Editing a nanobody against an HSP90-like ATPase domain

The surface this nanobody covered was mostly helical, with a stretch of charged and polar side chains beside a patch of methionine and isoleucine. It belonged to a histidine kinase/HSP90-like ATPase domain-containing protein from unclassified Eubacteriales.

The target: MSNNTIKLSLPLNPAYVSTIRLTSSSISERMNFNVSEVEDIKTAISETATYIINSCNPQHCSSFDVTFKMEAEKLFVDILIPTACSDFLESQDNMSLIMIKGCMNEFKVDKDKLNNVTNIHLMKLKG

The starting nanobody: QVQLVESGGGLVQPGGSLRLSCAASGSTFNIAARGWYRQAPGKQRELVAHIFTNGKTYYADSVKGRFTISRDNAKNTVYLQMNSLKPEDTAVYYCNEVPRNYDDYGGYRGIKVNSWGQGTQVTVSS

Computed backbone of the complex, before any changes:
């Protein structure tokens, strides 16, 4: 089984939300997700990126790293930000988080304070 | 333009049931979710439930296990089945649509609740 991974590093700039969205669209279409699933992935990824850009303190974060991992039935998306700029993820029932979680099959946040790395994990399963 | 019409509210005793309906006309494209909010006198409007286009549901903690959101896509209608009603459920209930947060030309926008109905009153009292 080949390991299909695509990595991006993006500035914290609203201009590049479309870059991650269109990349996710291209990947999900190639994986043969259906139209509704592709739209869910685009919605969740766009909102996650927008939430990061609007919420991160620019003195703690200038860019974020995105990894797409493609398996036969699953698209994994992992977004890395410094833990120092991850406080906005502590909200429960935030509208952004509710919509992200509603569009995806998995949503998890893994904070590593020692290494100053927080992983935002998203997964979409082909229906 | 989208019009949302809520119905099914009324006066019920504690422990009773109601079923709210939200009919939409003139559908908005690119909808991620439809759902219900409520507003009690003197309080902020709060999210009650969403149903996403993919069929997943979200419920506020205060209503989990008692309320069920569902839809009939042929009638363009979303329902809220409200069981085991309590006095604290007394509120005006509003339905909504939540559009997706992007456009096709590379722009972005935040997720916002953009479309509201007129509301239907639910009163739970002995």
């Amino acid at each position: 089984m080949s390991n299909n991974t695509i990595k991006l590093s993006l500035p914290l700039n609203p201009a590049y939300v479309s870059t991650i969205r269109l990349t996710s669209s291209s990947i999900s279409e190639r994986m043969n997700f259906n139209v509704s699933e592709v739209e869910d992935i685009k919605t969740a990824i766009s909102e996650t990126a927008t939430y990061i850009i609007n919420s991160c303190n620019p003195q703690h974060c200038s860019s974020f790293d995105v990894t797409f991992k493609m398996e036969a039935e699953k698209l994994f998306v992992d977004i890395l930000i410094p833990t120092a700029c991850s406080d906005f993820l502590e909200s429960q029932d935030n509208m952004s988080l509710i919509m992200i979680k509603g569009c995806m099959n998995e949503f998890k946040v893994d904070k590593d304070k020692l290494n100053n790395v927080t992983n935002i994990h998203l997964m979409k399963l082909k229906g | 333009q989208v019009q949302l019409v809520e119905s099914g509210g009324g006066l019920v005793q504690p422990g009773g049931s109601l079923r709210l309906s939200c009919a939409a006309s003139g559908s908005t494209f690119n909808i991620a979710a439809r759902g219900w909010y409520r507003q009690a006198p003197g309080k902020q409007r709060e999210l009650v439930a969403h149903i996403f286009t993919n069929g997943k549901t979200y419920y506020a903690d205060s209503v989990k296990g008692r309320f069920t959101i569902s839809r009939d896509n042929a009638k363009n209608t979303v329902y809220l089945q409200m069981n085991s009603l309590k006095p604290e459920d007394t509120a005006v209930y509003y339905c909504n649509e939540v559009p997706r947060n992007y456009d096709d030309y590379g722009g972005y926008r935040g997720i916002k609740v953009n479309s509201w109905g007129q509301g239907t009153q639910v009163t739970v009292s002995s």

All structures were computed, and each effect came from comparing predicted interfaces, with nothing measured. Residues are numbered sequentially along each chain, not by an antibody scheme. Edited residues always belong to the binder, and the partners they touch to the target.

The first mutant was F52S/K56N/V98L. In CDR2, Phe52 lay against the target's Ile98, Met99 and Gly102, and Lys56 hydrogen-bonded to nearby target backbone, while Val98 in CDR3 touched Met99. The predicted effect was very unfavorable for binding. No reliable pose emerged, perhaps because serine could not replace the ring's nonpolar surface.

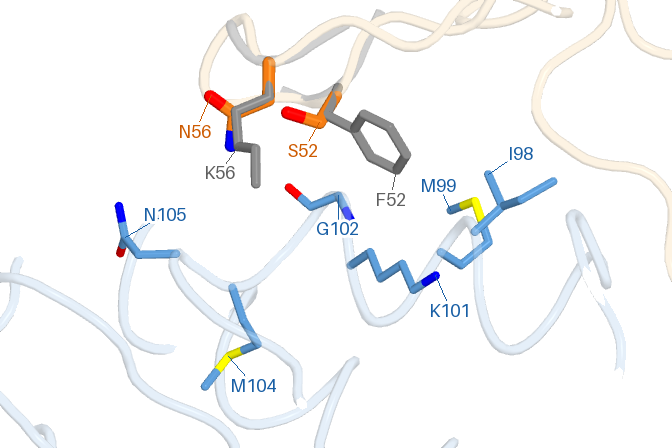
F52S and K56N overlaid on the earlier pose near target Ile98, Met99 and Gly102, with old side chains gray, new ones orange and target residues blue. In every panel, a dashed line is a polar contact in that particular model; some don't hold up in repeat predictions, and the text doesn't count them.

I31V/A32L/Y58L changed CDR1's Ile31, which had no steady partner, and Ala32, which grazed Met99, along with CDR2's Tyr58, which rested on Ile98. Put simply, the modelled binder stuck more tightly, and it became the working design. Leu32 packed against the target's Thr43 and Met99, plausibly filling a gap, while Leu58 only brushed Ile98.

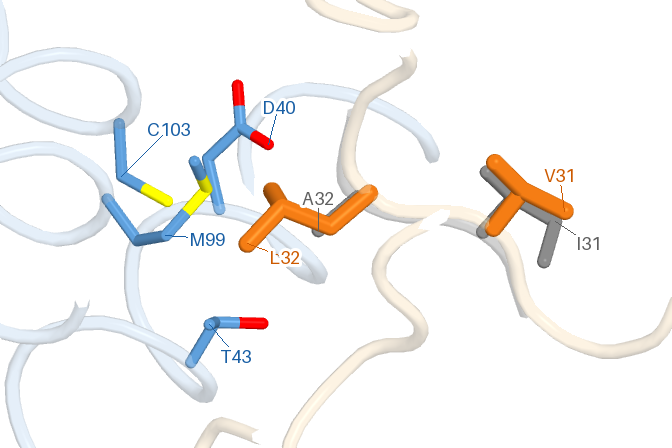
A32L and I31V with target Thr43 and Met99.

N101L/Y102L/Y108N fell in CDR3. Asn101 hydrogen-bonded to Thr43 and Glu47, Tyr102 bonded to Glu39 and lay across Arg21, Lys42 and Thr43, and Tyr108 touched Val17 and Thr50. There was reason to expect much weaker binding. The binder found no convincing placement, possibly because it lost rings and hydrogen bonds together.

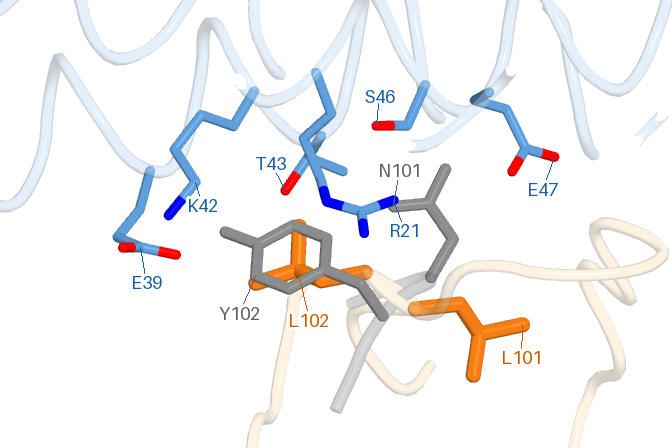
Y102L and N101L with target Glu39, Thr43 and Glu47.

R100F/Y102L/Y108D replaced the same tyrosines and Arg100, which formed a salt bridge with Asp40 and hydrogen bonds with Thr43 and the Glu39 backbone. Compared with the working design, it showed a large loss of predicted affinity. Its pose was uncertain, but removing a positive charge and adding a negative one probably suited this acidic stretch poorly.

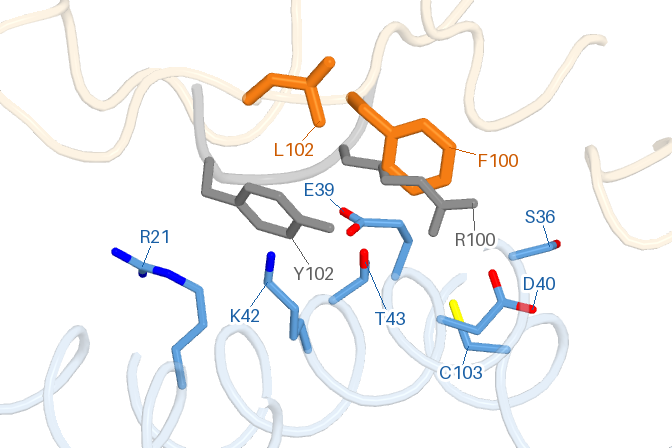
Y102L and R100F overlaid on the earlier pose near target Glu39 and Asp40.

L32T/A33K altered CDR1 neighbors that both touched Met99, with Leu32 also reaching Thr43. The computed effect on binding was strongly unfavorable. No dependable complex formed, and the cost of burying lysine against methionine may have contributed.

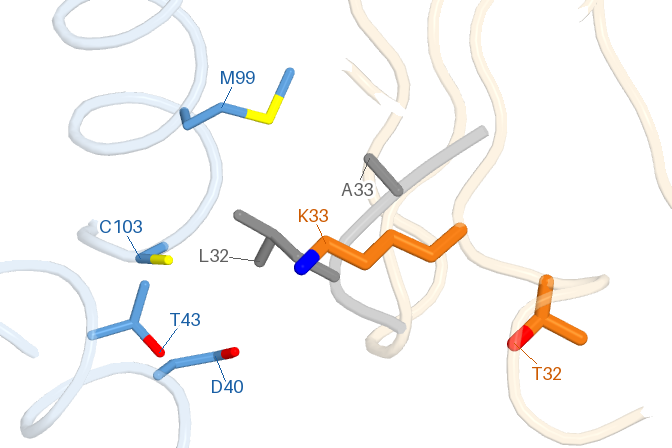
A33K and L32T overlaid on the earlier pose near target Thr43 and Met99.

R100N/Y102K/Y108D returned to the arginine and tyrosines facing Asp40, Glu39 and Thr50. In short, this mutant was predicted to stick far less tightly. It had no settled pose, suggesting that a lysine at binder position 102 could not make up for the lost side chains.

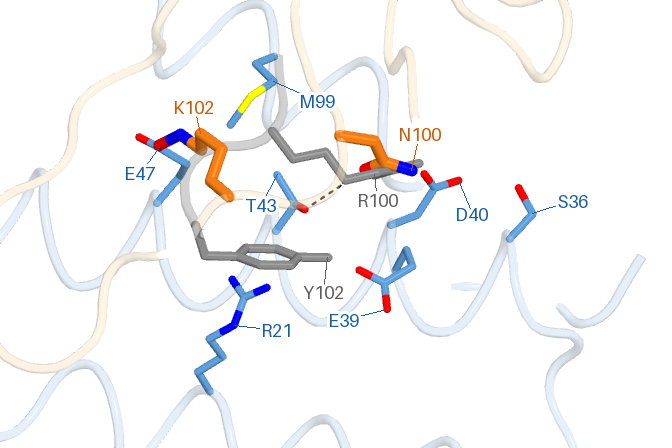
Y102K and R100N with target Glu39, Asp40 and Thr43.

In K56N/Y108W, the outgoing lysine touched Gly102 and bonded to the Met104 backbone, and the tyrosine lay on Val17 and Thr50. Stronger binding was expected, and both edits were kept. Asn56 bonded to the target's Gly102 backbone, while Trp108 covered Thr43, Ser46 and Glu47 and hydrogen-bonded to that glutamate. Either change could have supplied the gain.

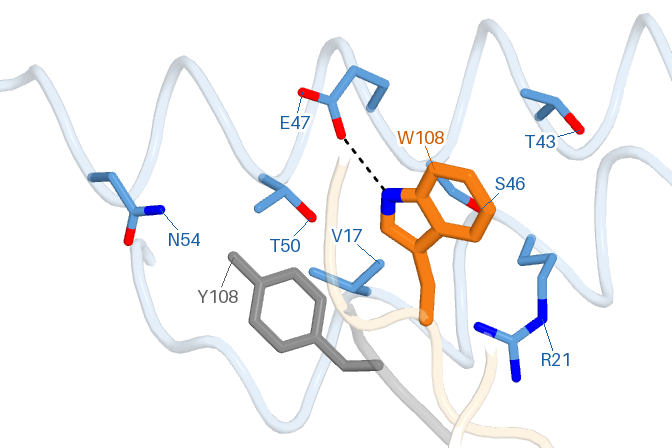
Y108W with target Thr43, Ser46 and Glu47.

N30G/W108Y changed CDR1's Asn30, which had no lasting contact, and the new tryptophan on Glu47. Against the working design, predicted affinity fell sharply. Tyr108 returned to Val17 and Thr50 while bonding to Glu47, and Gly30 had no partner. These contacts did not readily explain so large a drop.

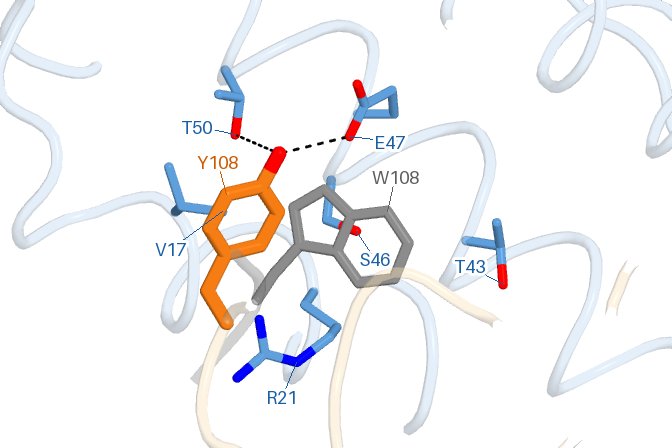
W108Y with target Val17, Glu47 and Thr50.

A33L/L58I/G106A edited Ala33 on Met99, Leu58 on Ile98, and CDR3's Gly106, whose backbone bonded to Arg21. The modelled effect was highly unfavorable for binding. Ile58 still touched Ile98, but Ala106 lost the bond and Leu33 lost Met99. As with lysine earlier, position 33 may have lacked room for a larger residue.

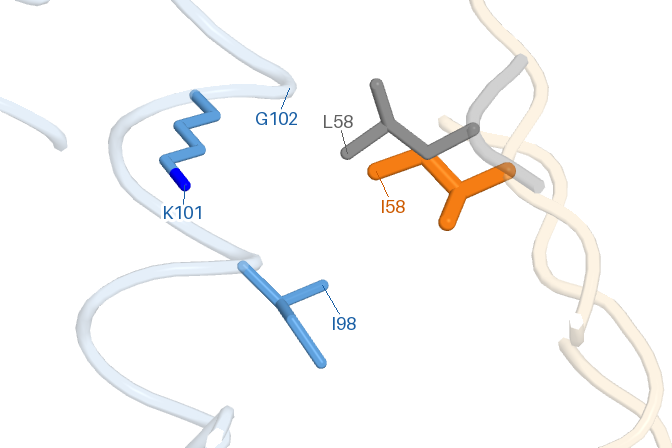
L58I with target Ile98, Lys101 and Gly102.

N30G/P99S/W108Y again replaced the unengaged Asn30 and the tryptophan on Glu47, this time alongside CDR3's Pro99, which had no steady partner. Put simply, the binder was predicted to stick more tightly, and all three edits were carried forward. Tyr108 now lay on Arg21, Ser46 and Glu47, bonding to the glutamate, and the backbone of framework Leu47 bonded to the target's Asp93. Only P99S separated this mutant from N30G/W108Y, so it made the difference in that setting. Since Ser99 had no steady contact either, removing proline's constraint may have let the loop settle better.

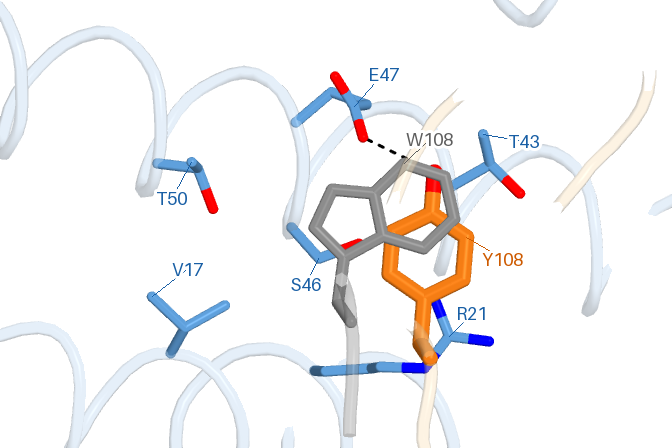
W108Y with target Arg21, Ser46 and Glu47.

N54E/G110N changed CDR2's Asn54, which hydrogen-bonded to Asp40 and the Gly102 backbone, and CDR3's Gly110, which skimmed Glu47. There was reason to expect far weaker binding. Asn110 bonded to Arg21, Ser46, Glu47 and Thr50, and Glu54 paired with Lys124. However, Glu54 also gave up the asparagine's bonds and put negative charge beside Asp40, which may have outweighed those gains.

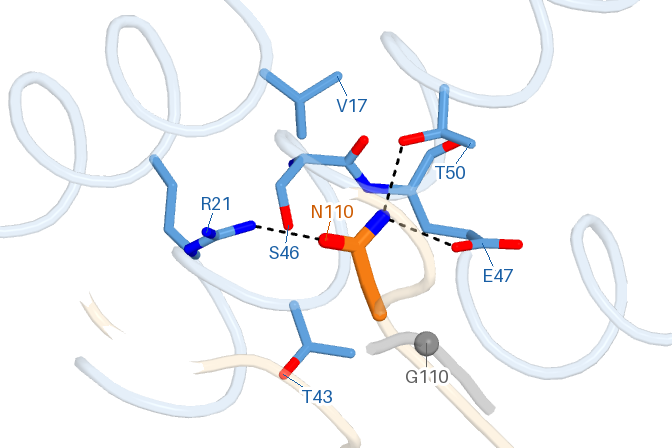
G110N with target Arg21, Ser46, Glu47 and Thr50.

N54I/G110R/I111H edited the same pair plus Ile111, which rested on Glu47 and Met99. Relative to the working design, computed affinity dropped steeply. No trustworthy pose remained. Isoleucine's side chain cannot make asparagine's hydrogen bonds, which was one possible cause.

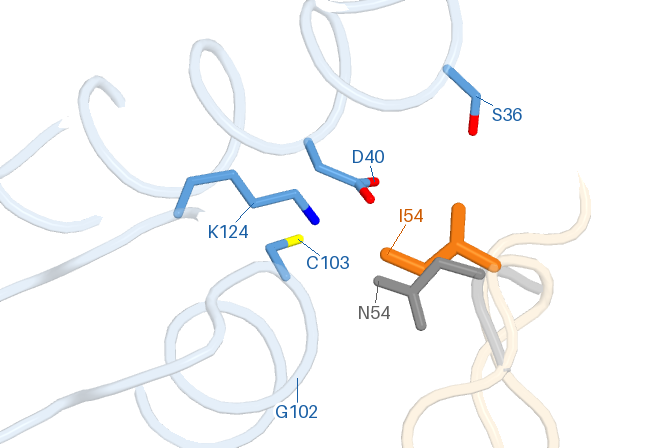
N54I overlaid on the earlier pose near target Asp40 and Gly102.

F52H/G110R replaced the ring on Ile98, Met99 and Gly102 and the glycine beside Glu47. The predicted effect on binding was very unfavorable. Arg110 formed a salt bridge with Glu47 and His52 bonded to Asp40, but the histidine left Ile98 and Met99. The new polar contacts apparently could not repay the lost nonpolar packing.

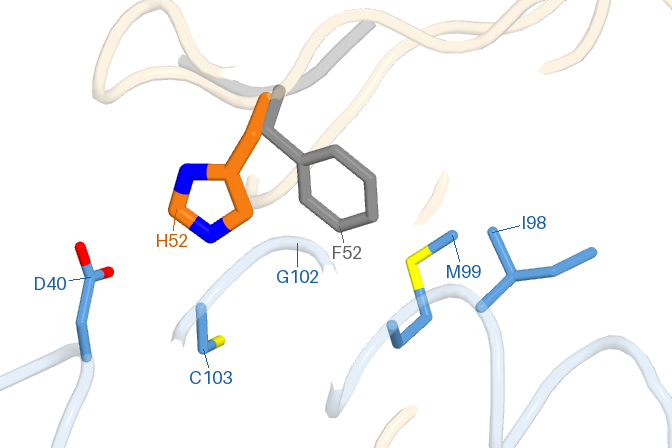
F52H with target Asp40, Ile98 and Met99.

N54G/Y108F/G110A altered the asparagine bonded to Asp40, the tyrosine bonded to Glu47 and the nearby glycine. In plain terms, the modelled binder held on far less tightly. Its pose shifted, leaving Gly54 grazing Ser36, Phe108 grazing Pro14 and Ala110 without a partner. The missing hydrogen bonds may have helped fix its orientation.

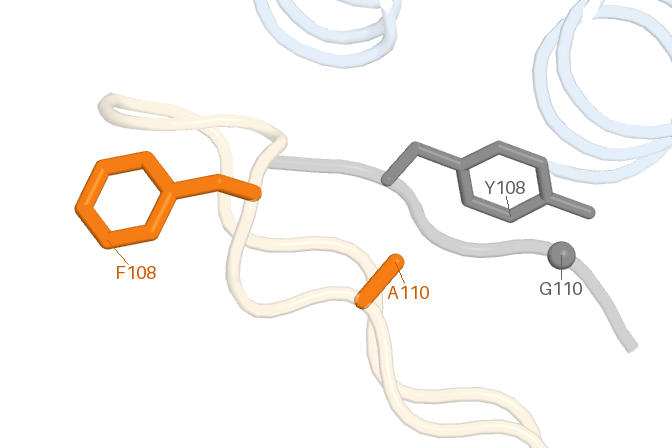
Y108F and G110A, with the old binder overlaid on the new pose.

Y102I/Y108H swapped the tyrosines bonded to Glu39 and Glu47. Weaker binding was expected. His108 kept the Glu47 bond and much of the packing, whereas Ile102 lost contact, making the missing Glu39 bond a plausible cause.

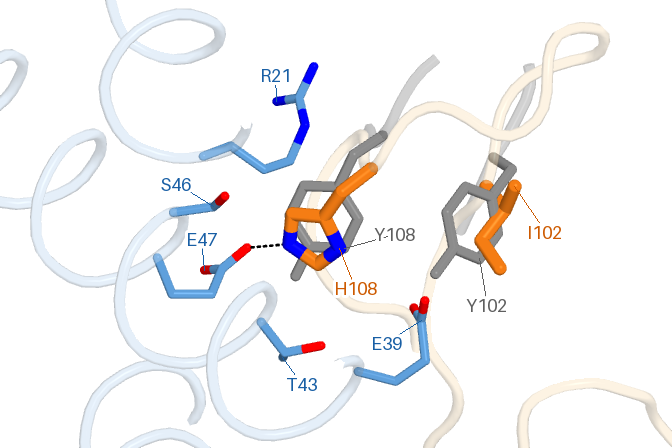
Y108H and Y102I with target Arg21, Glu39 and Glu47.

N54Q/Y102K/I111L changed Asn54 at Asp40 and Gly102, Tyr102 at Glu39, and Ile111 at Glu47 and Met99. Compared with the working design, it showed a large predicted loss of affinity. Leu111 kept its partners, but Gln54 merely touched Ser36 and Lys102 had no steady contact, again pointing to lost hydrogen bonds.

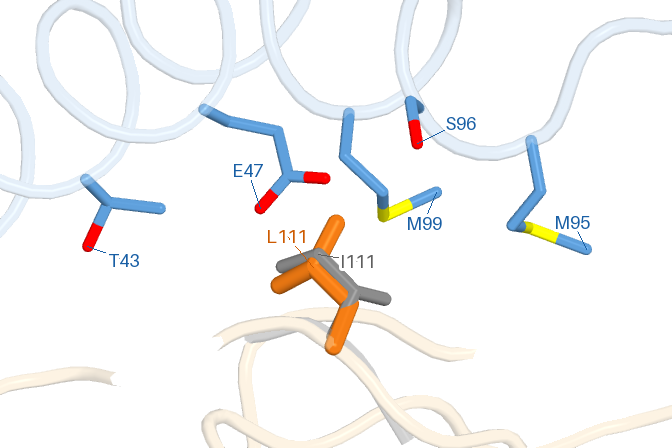
I111L with target Glu47 and Met99.

Y108F/G110F/V113I replaced Tyr108 on Arg21, Ser46 and Glu47, Gly110 beside Glu47, and CDR3's Val113, which brushed Met95. The computed effect was unfavorable for binding. Ile113 packed against Met95 and Phe110 took over Arg21 and Ser46, while Phe108 moved to Val17 and Thr50. The added bulk seemingly did not offset losing the Glu47 bond.

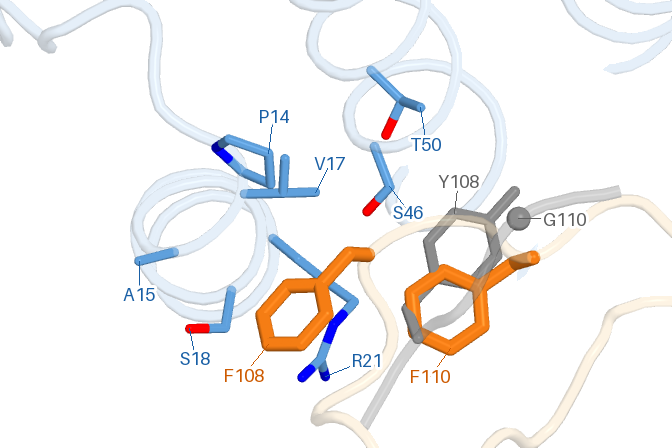
Y108F and G110F near target Val17, Arg21, Ser46 and Thr50, with the old binder overlaid on the new pose.

The best design overall carried N30G/I31V/A32L/K56N/Y58L/P99S, with position 108 back at tyrosine, and was predicted to bind far better than the start.

Its sequence: QVQLVESGGGLVQPGGSLRLSCAASGSTFGVLARGWYRQAPGKQRELVAHIFTNGNTLYADSVKGRFTISRDNAKNTVYLQMNSLKPEDTAVYYCNEVSRNYDDYGGYRGIKVNSWGQGTQVTVSS

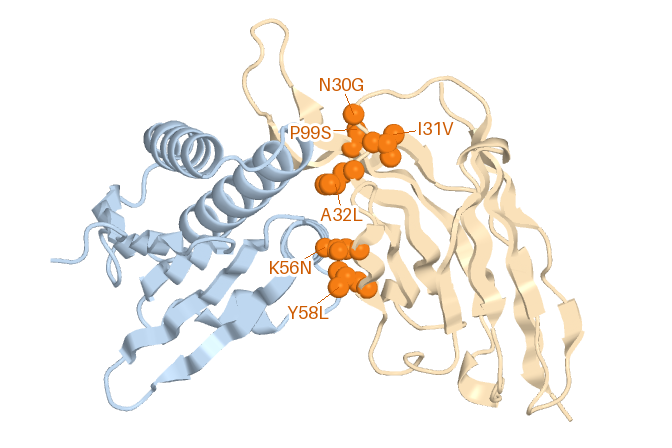
The final complex, with the target pale blue, the binder pale orange and side chains that differ from the start as orange spheres.

The predictions favored snug, largely nonpolar cover for the target's Met95, Ile98 and Met99, supplied mainly by the binder's Leu32, a small Ala33, His50, Phe52, Leu58, Val98 and Ile111. On the acidic stretch they favored hydrogen-bond donors: binder Asn54 and Arg100 at Asp40, Tyr102 at Glu39, and tyrosine or tryptophan at 108, depending on the surrounding loop, at Glu47. With tyrosine there, they preferred serine to proline at binder position 99.

Because edits came in groups, most single-position lessons remain inferences. Still, the predictions favored avoiding larger residues at binder position 33, polar ones at 52, and any tested replacement of Asn54, Arg100, Tyr102 or Gly110, even when it brought new contacts.